Improving a minibinder against shikimate kinase

The target is a shikimate kinase from Marinifilaceae, an enzyme that phosphorylates shikimate on the route to the aromatic amino acids. The sequence shown may be a single domain of the protein.

Target sequence: MRIFLVGYMGSGKSRWGKMIANHYGLRFIDLDTHIEEREGITIPEIFAKYNEEGFREREKRALQSIGDIDNVIIATGGGAPCFNNNMQEMNSLGETLYIEGTPELLRDRITSSKTERPLVKNYSQDELLEYIQNHLNSRKPFYEQAKYKIVTGDLELENFIQILDPIINSLNQQV

The site is formed mostly by helices and loops. On one side lie the target's Glu36, Pro44, Phe47 and Ala48, and on the other its stretch from Glu116 to Tyr123. The site also includes the target's Met9, Tyr131, Arg56 and Arg139. The binder is a helical protein of 74 residues that meets this surface chiefly through helix 2, with help from helices 1, 3 and 5 and nearby loops.

Starting binder: MSILEKFLKNISSDTIFEVLYYIEDKRDDKTYIKALLEFLENLLKNSPEELKKLDDKFVAVIKDQIKIFKKKLQ

The two are predicted to dock like this:
Amino acid sequence: MRIFLVGYMGSGKSRWGKMIANHYGLRFIDLDTHIEEREGITIPEIFAKYNEEGFREREKRALQSIGDIDNVIIATGGGAPCFNNNMQEMNSLGETLYIEGTPELLRDRITSSKTERPLVKNYSQDELLEYIQNHLNSRKPFYEQAKYKIVTGDLELENFIQILDPIINSLNQQV
Amino acid sequence: MSILEKFLKNISSDTIFEVLYYIEDKRDDKTYIKALLEFLENLLKNSPEELKKLDDKFVAVIKDQIKIFKKKLQ
């Protein structure tokens, strides 16, 4: 079985993915880390060397390689669902869970820090909210193609378990 | 035209913002700091006007991040 987590930056895909994987005894993969391991360079370096189209092709290839791995939770980058029919690929490879957040909650998570961040210093809270609203609106049609959805906020692991237990139990009974 | 100028001509402001967010997310990870600093310095040196065309605040964000990384490598 494969379970893909999709959603905008700040939705907690990697954090929740690790907790879910630990609870069910599954492997955890961060797709962005997987891309970097395959290429031997960081994502910004991939963009600089191969441009955006080249990065998105490498992202697609890394996603396709997940088809050779079983019993895994995969956290995907915020852009991965939005390119190269990757949502259709993920839906064919396994189960997909959209972790949805409001623009305000996503802004608050992106800007939360005890130390100064250059993005927060140079952009007002309203500018960041407007950017996030517009960017999320362009991406949401891709995220909504996920088989399942959960709204982030005051979530606990139990909220994910309530959605995932029936799915995982059903998949194990097909063995 | 430099590799970085080609990159900026083929990238949207939405995607450059994601790259900058990725860099901020890795700002405390020593395995990334040197490579990310070199990337940011090259971007600023070779493509400052292209960055301003995307968003006039990208140059300021990049300069501030460079200062942070240089302090961490000291």

All structures here, and all verdicts on whether binding rises, falls or holds, come from computation rather than measurement. Substitutions refer to the binder, and each variant is built on and compared with the current lead, the best design so far.

1. Y32K is predicted to strengthen binding. The binder's Tyr32, in a loop, hydrogen-bonds to the target's Glu36 and rests against that residue and Thr42. Lysine gives up the ring contacts and forms a salt bridge with Glu36, while the binder's Leu36 picks up the contact with Thr42. A positive charge probably suits this acidic spot better than a neutral hydroxyl does. The variant becomes the current lead.

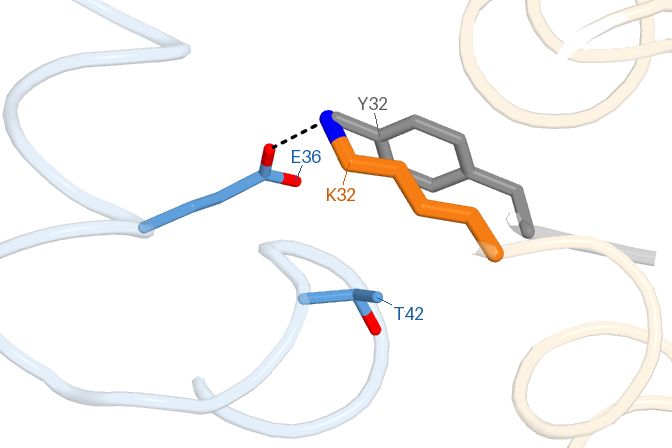
Y32K beside the target's Glu36 and Thr42, with the old side chain in gray, the new one in orange and target residues in blue. Each close-up shows one of several predicted models, with close polar atoms joined by dashes; the text goes by what most predictions agree on, which may be fewer bonds.

2. I3E+E24Q+V61I also strengthens predicted binding. The binder's Ile3 in helix 1 only grazes the target, and glutamate there makes no lasting contact. In helix 2, Gln24 loses the salt bridge that Glu24 makes with the target's Arg117 but keeps the hydrogen bond to the backbone of Leu119. In helix 5, the slightly larger Ile61 retains valine's contacts with the target's Pro118, Leu119 and Asn122 and also reaches Tyr123. The binder's Arg27 gains a salt bridge with the target's Glu116 as well. No single substitution can be credited, and all three are carried forward.

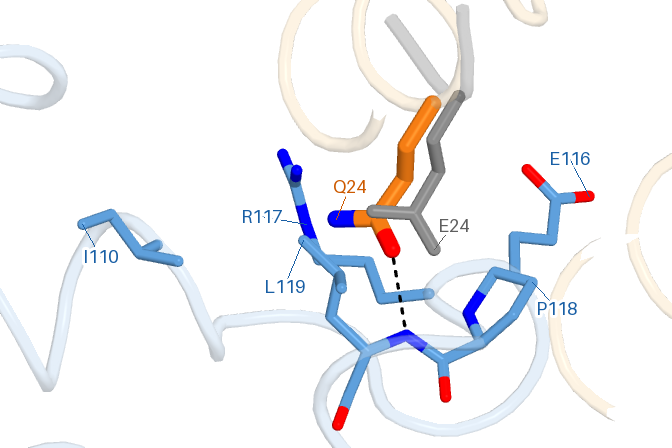
E24Q with the target's Glu116, Arg117, Pro118 and Leu119.

3. F7L is predicted to weaken binding sharply. The binder's Phe7, in helix 1, lies against the target's Phe47 and Ala48, and leucine touches the same residues, so these contacts alone do not explain the drop. The smaller side chain may fill the space less well. Farther off, the binder's Arg27 loses its salt bridge with the target's Glu116. The lead keeps Phe7.

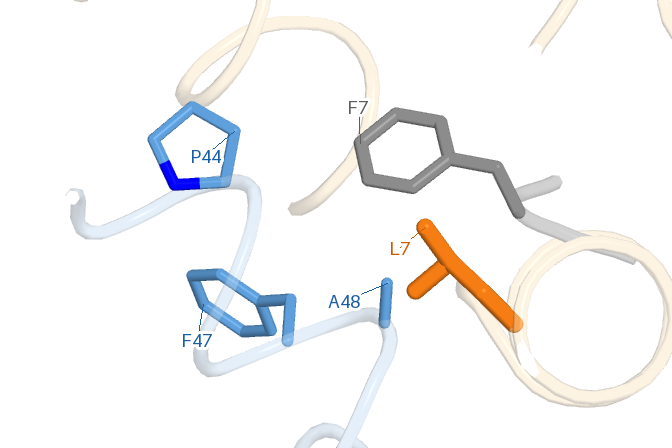
F7L with the target's Pro44, Phe47 and Ala48.

4. With F7Y, predicted binding is again much weaker. Tyrosine keeps the ring and the contact with the target's Phe47, but it leaves Ala48 for the polar Asn51 and Glu52. Several helix 2 contacts also disappear, including that of the binder's Ile23 with the target's Pro44. Taken with the leucine result, this suggests that the position needs both the shape and the nonpolar tip of phenylalanine.

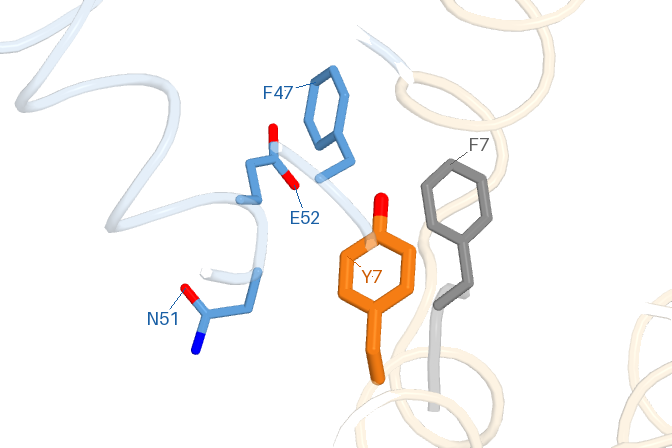
F7Y with the target's Phe47, Asn51 and Glu52, the earlier binder superposed on the variant's pose.

5. Y22H+I23W+A35D is predicted to weaken binding greatly. In the lead, Tyr22 of helix 2 hydrogen-bonds to the target's Glu36 and covers Ile43 and Pro44. The binder's Ile23 also meets Pro44, and its Ala35 in helix 3 brushes the target's Thr42 and Glu45. The variant cannot be placed reliably on the target, so its contacts are unknown. A shorter ring, a bulky tryptophan or an added negative charge near Glu45 could each contribute.

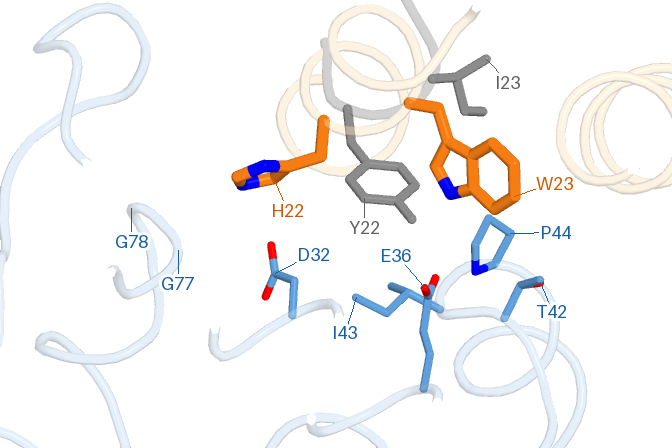
Y22H and I23W with the target's Asp32, Glu36, Thr42, Ile43 and Pro44.

6. Q65M leaves predicted binding essentially unchanged. Glutamine and methionine at this helix 5 position both lean on the target's Pro118. They are similar in length, and the contact seems indifferent to whether the tip is polar. With no clear gain, Gln65 stays.

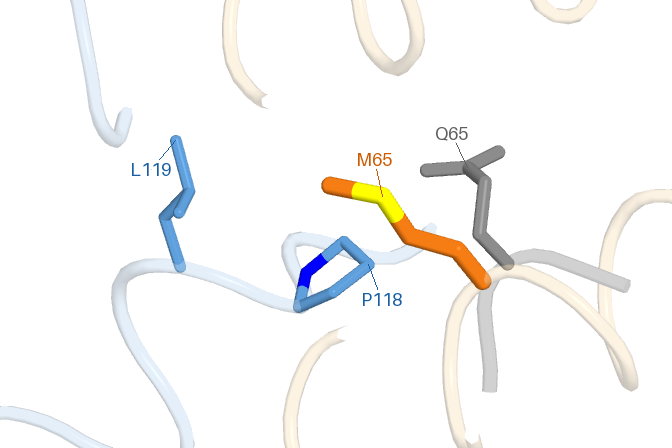
Q65M with the target's Pro118 and Leu119.

7. For I61Y, the prediction is a large loss of binding. The binder's Ile61 nestles among the target's Pro118, Leu119, Asn122 and Tyr123, whereas tyrosine holds no stable contact with the target. The binder's Tyr21 also loses touch with the target's Leu119. Since valine and isoleucine both fit here, the likely problem is a ring too large for the space. Ile61 is retained.

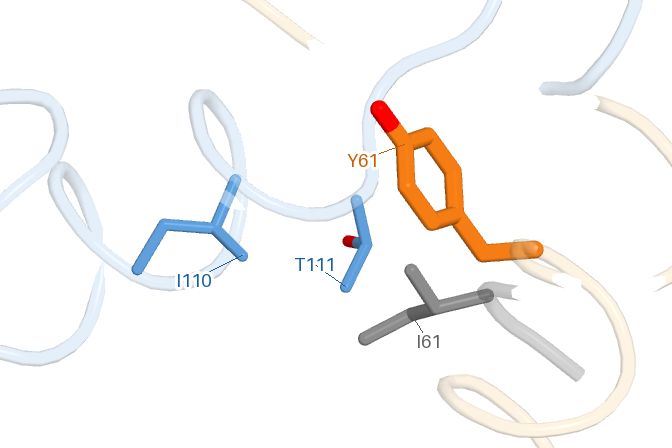
I61Y with the target's Ile110 and Thr111, the earlier binder superposed on the variant's pose.

8. F17Y+R27V+K32Y is predicted to bind far more weakly than the lead. The binder's Phe17, in helix 2, sits in a largely hydrophobic patch formed by the target's Met9, Leu119, Leu128 and Tyr131, where a hydroxyl may be hard to accommodate. The other substitutions remove the loop charges that pair the binder's Arg27 with the target's Glu116 and its Lys32 with Glu36. No dependable bound structure emerges, and the three effects cannot be separated.

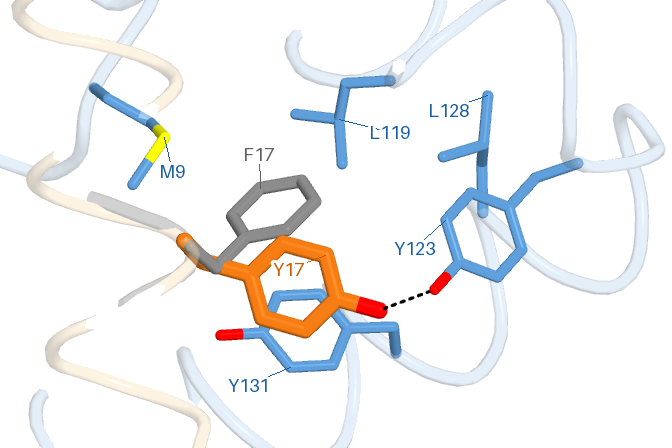
F17Y with the target's Met9, Leu119, Tyr123, Leu128 and Tyr131.

9. N10K+Y22H+K32M markedly weakens predicted binding. In helix 1, the binder's Lys10 touches the target's Asn51, which Asn10 only skims. His22 contacts the target's Asp32, giving up tyrosine's hydrogen bond to Glu36 and its cover of Ile43 and Pro44. Met32 rests on the target's Thr42 but cannot form lysine's salt bridge with Glu36. New salt bridges, from the binder's Asp25 to the target's Arg117 and from its Lys26 to Glu36, apparently fail to compensate, though no one substitution can be blamed.

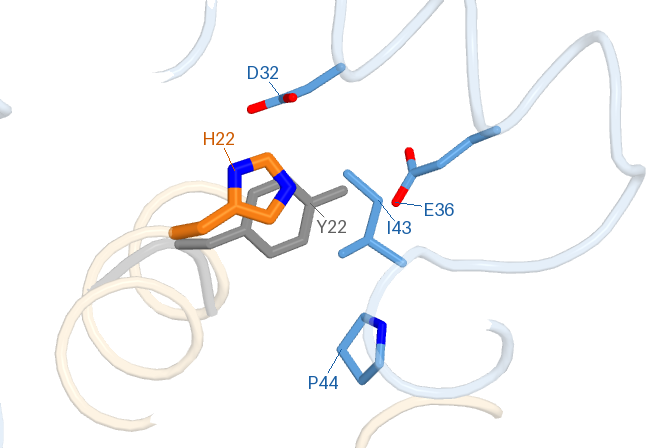
Y22H with the target's Asp32, Glu36, Ile43 and Pro44.

10. A steep fall in binding is predicted for E18Q+I61Y+I68Q, which yields no trustworthy complex. The lead's Glu18, in helix 2, forms salt bridges with the target's Arg56 and Arg139 that neutral glutamine cannot make. Its Ile68, in helix 5, offers a nonpolar surface to the target's Glu116 and Pro118. Because I61Y is very damaging by itself, this variant says little about the other two substitutions.

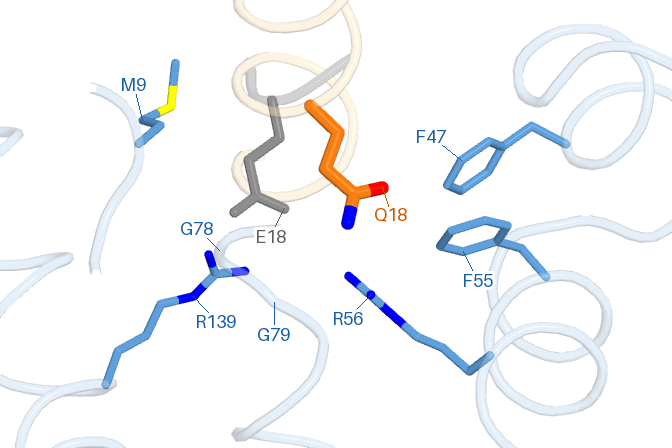
E18Q with the target's Met9, Phe47, Arg56 and Arg139.

11. V19A+L20I+L36I is predicted to weaken binding severely, and its position on the target is uncertain. In the lead's helix 2, Val19 touches the target's Pro44 and Phe47, and Leu20 touches Leu119. The binder's Leu36, in helix 3, meets the target's Thr42 and Pro44. Alanine removes bulk, while isoleucine moves a branch closer to the backbone. All three remain nonpolar, which suggests that shape matters too, whether at the interface or within the binder's own fold.

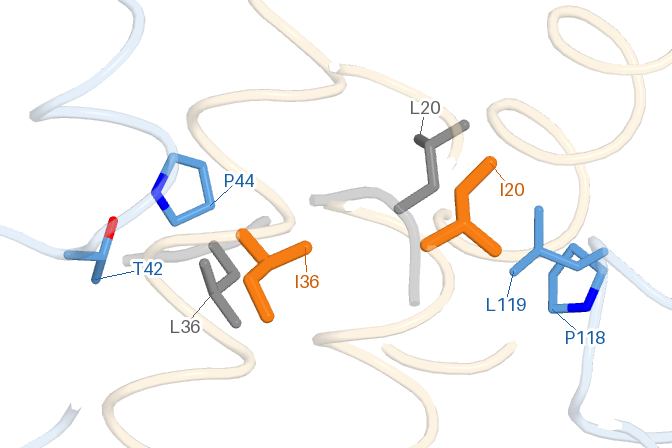
L36I and L20I with the target's Thr42, Pro44, Pro118 and Leu119, the variant superposed on the earlier design's pose.

12. I11H is predicted to strengthen binding. The binder's Ile11, in the loop before helix 2, touches the target's Phe47 and Glu52. Histidine stays against Phe47, contacts Asn51 in place of Glu52, and adds a hydrogen bond to the backbone of Phe47. A ring that can both pack and hydrogen-bond plausibly suits this partly polar edge. Elsewhere, the binder's Lys32 gains a hydrogen bond to the target's Thr33, while its Leu20 eases away from Leu119. This variant is now the current lead.

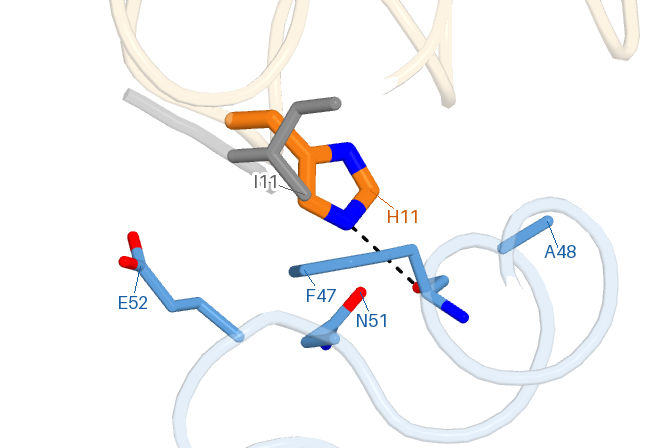
I11H with the target's Phe47, Ala48, Asn51 and Glu52.

13. F7Y+E18S+A60W gives much weaker predicted binding and no reliable placement on the target. The binder's Phe7 rests on the target's Ala48, and F7Y alone was harmful in the previous lead. Serine lacks the length and charge with which the binder's Glu18 engages the target's Arg56 and Arg139. Tryptophan adds great bulk in helix 5, where Ala60 scarcely reaches the target's Asn122. The share of each in the loss is unknown.

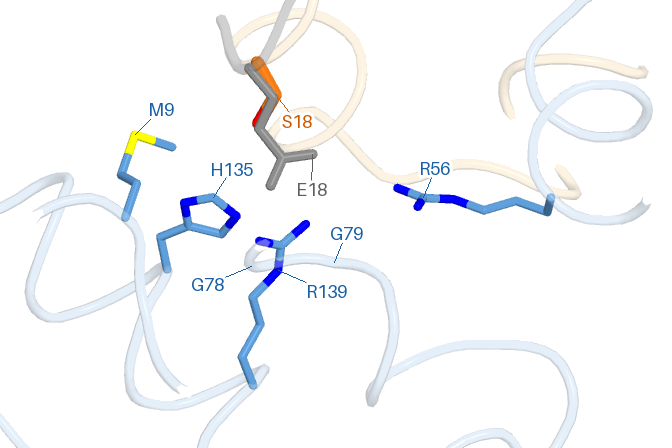
E18S with the target's Met9, Arg56, His135 and Arg139.

14. R27I is predicted to weaken binding substantially. In the current lead, the loop residue Arg27 lies against the target's Arg117 despite their like charges. Isoleucine removes that repulsion but makes no persistent target contact. Arginine's reach or its polar end may be worth more than the repulsion costs, although the contacts hardly account for so large a drop. Arg27 stays.

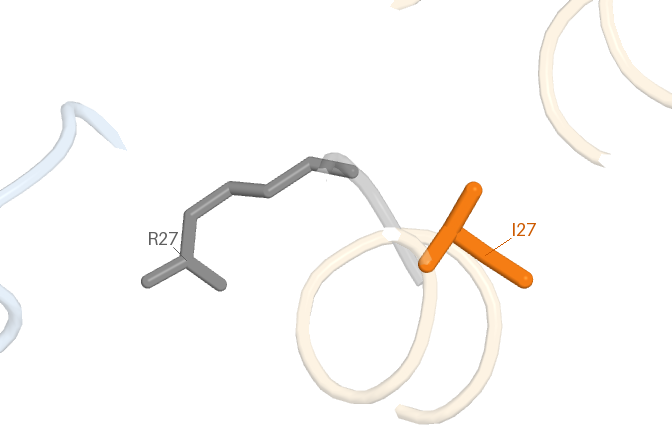
R27I, shown without target residues and with the earlier binder superposed on the variant's pose.

15. Q24K brings a large predicted loss of binding, with no well-defined complex. The binder's Gln24 lies along the target's Arg117, Pro118 and Leu119 and hydrogen-bonds to the backbone of Leu119. Glutamate makes that bond too, and both side chains carry an oxygen that can accept a hydrogen bond. Lysine has none and would bring a positive charge close to Arg117, so either feature could explain the result. Gln24 is kept.

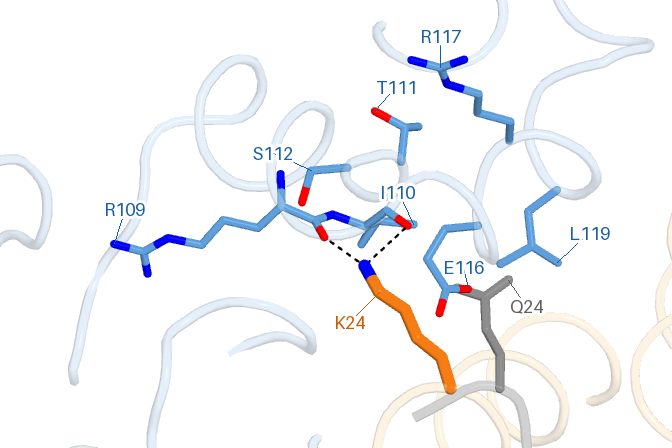
Q24K with the target's Ile110, Glu116, Arg117 and Leu119.

16. F7Y+D14N+F17H is predicted to weaken binding heavily, and the modelled complex is too uncertain to interpret. In the lead, Asp14 of helix 2 hydrogen-bonds to the target's Tyr131 and touches His135, and asparagine would remove its charge. Histidine would put a smaller, polar ring where the binder's Phe17 meets the target's Met9, Leu119, Tyr123, Leu128 and Tyr131. With the unfavorable F7Y also present, neither substitution can be judged individually.

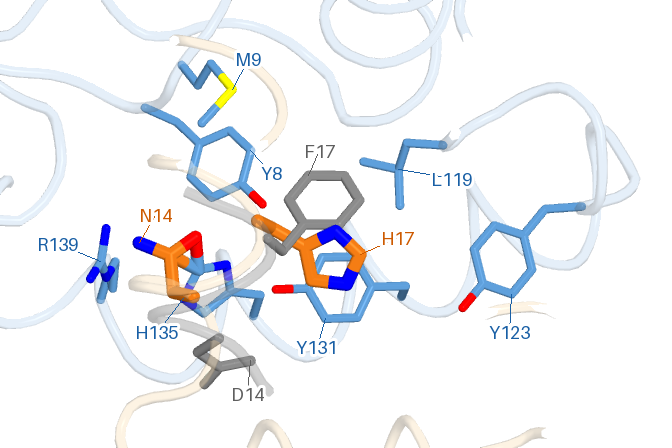
F17H and D14N with the target's Met9, Leu119, Tyr123, Tyr131 and His135.

17. Predicted binding is far weaker with L20M+L36R+F39W. The binder's Met20 reaches the target's Leu119 and Tyr123, more than Leu20 manages. In helix 3, Arg36 forms a salt bridge with the target's Glu36 but gives up leucine's contact with Pro44, and Trp39 touches the target's Pro44, Glu45 and Ala48 just as Phe39 does. Meanwhile, the binder's Tyr22 loses its hydrogen bond to the target's Glu36, and its Glu18 comes close to the like-charged Glu52 of the target. The larger side chains may gain local contacts at the expense of the overall fit.

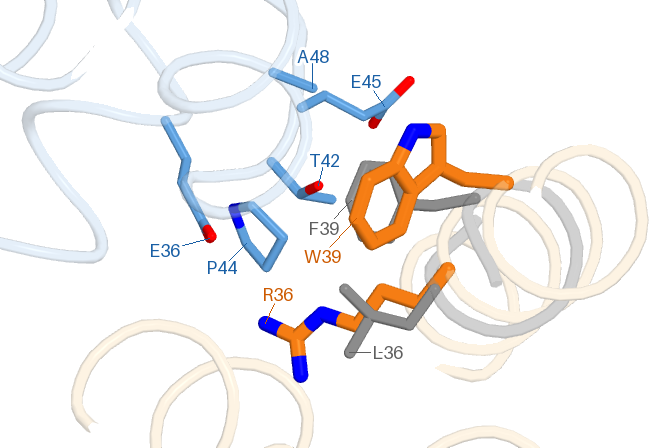
F39W and L36R with the target's Glu36, Thr42, Pro44, Glu45 and Ala48.

The best design overall is variant 12, which carries I3E+I11H+E24Q+Y32K+V61I. It is predicted to bind much more strongly than the starting binder, and its interface is modelled with confidence.

Final binder: MSELEKFLKNHSSDTIFEVLYYIQDKRDDKTKIKALLEFLENLLKNSPEELKKLDDKFVAIIKDQIKIFKKKLQ

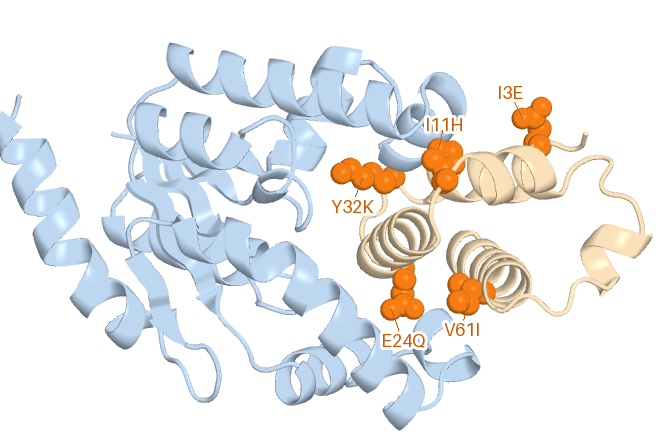
The whole final complex, with the target in pale blue, the binder in pale orange and the side chains that differ from the start as orange spheres.

For this target, the predictions favor a binder whose helix 2 spans the site with closely fitted side chains. The binder's Phe17 fills the hydrophobic patch around the target's Met9, Leu119 and Tyr131, and its Glu18 pairs with the target's Arg56 and Arg139. Its Val19, Tyr22 and Ile23, with Leu36 and Phe39 from helix 3, cover the region around the target's Pro44. These positions were changed only in combinations, so the case for each is indirect.

Single substitutions give firmer guidance. The predictions favor phenylalanine at binder position 7, histidine at 11 to hydrogen-bond with the backbone of the target's Phe47, and lysine at 32 to pair with the target's Glu36. They also favor keeping arginine at binder position 27, a hydrogen-bond acceptor such as glutamine at 24, and a compact branched side chain at 61, while position 65 accepts glutamine or methionine. The substitutions to avoid are leucine or tyrosine at 7, lysine at 24, isoleucine at 27 and tyrosine at 61. A new salt bridge or a larger side chain is no assurance of stronger predicted binding when it comes at the cost of existing contacts.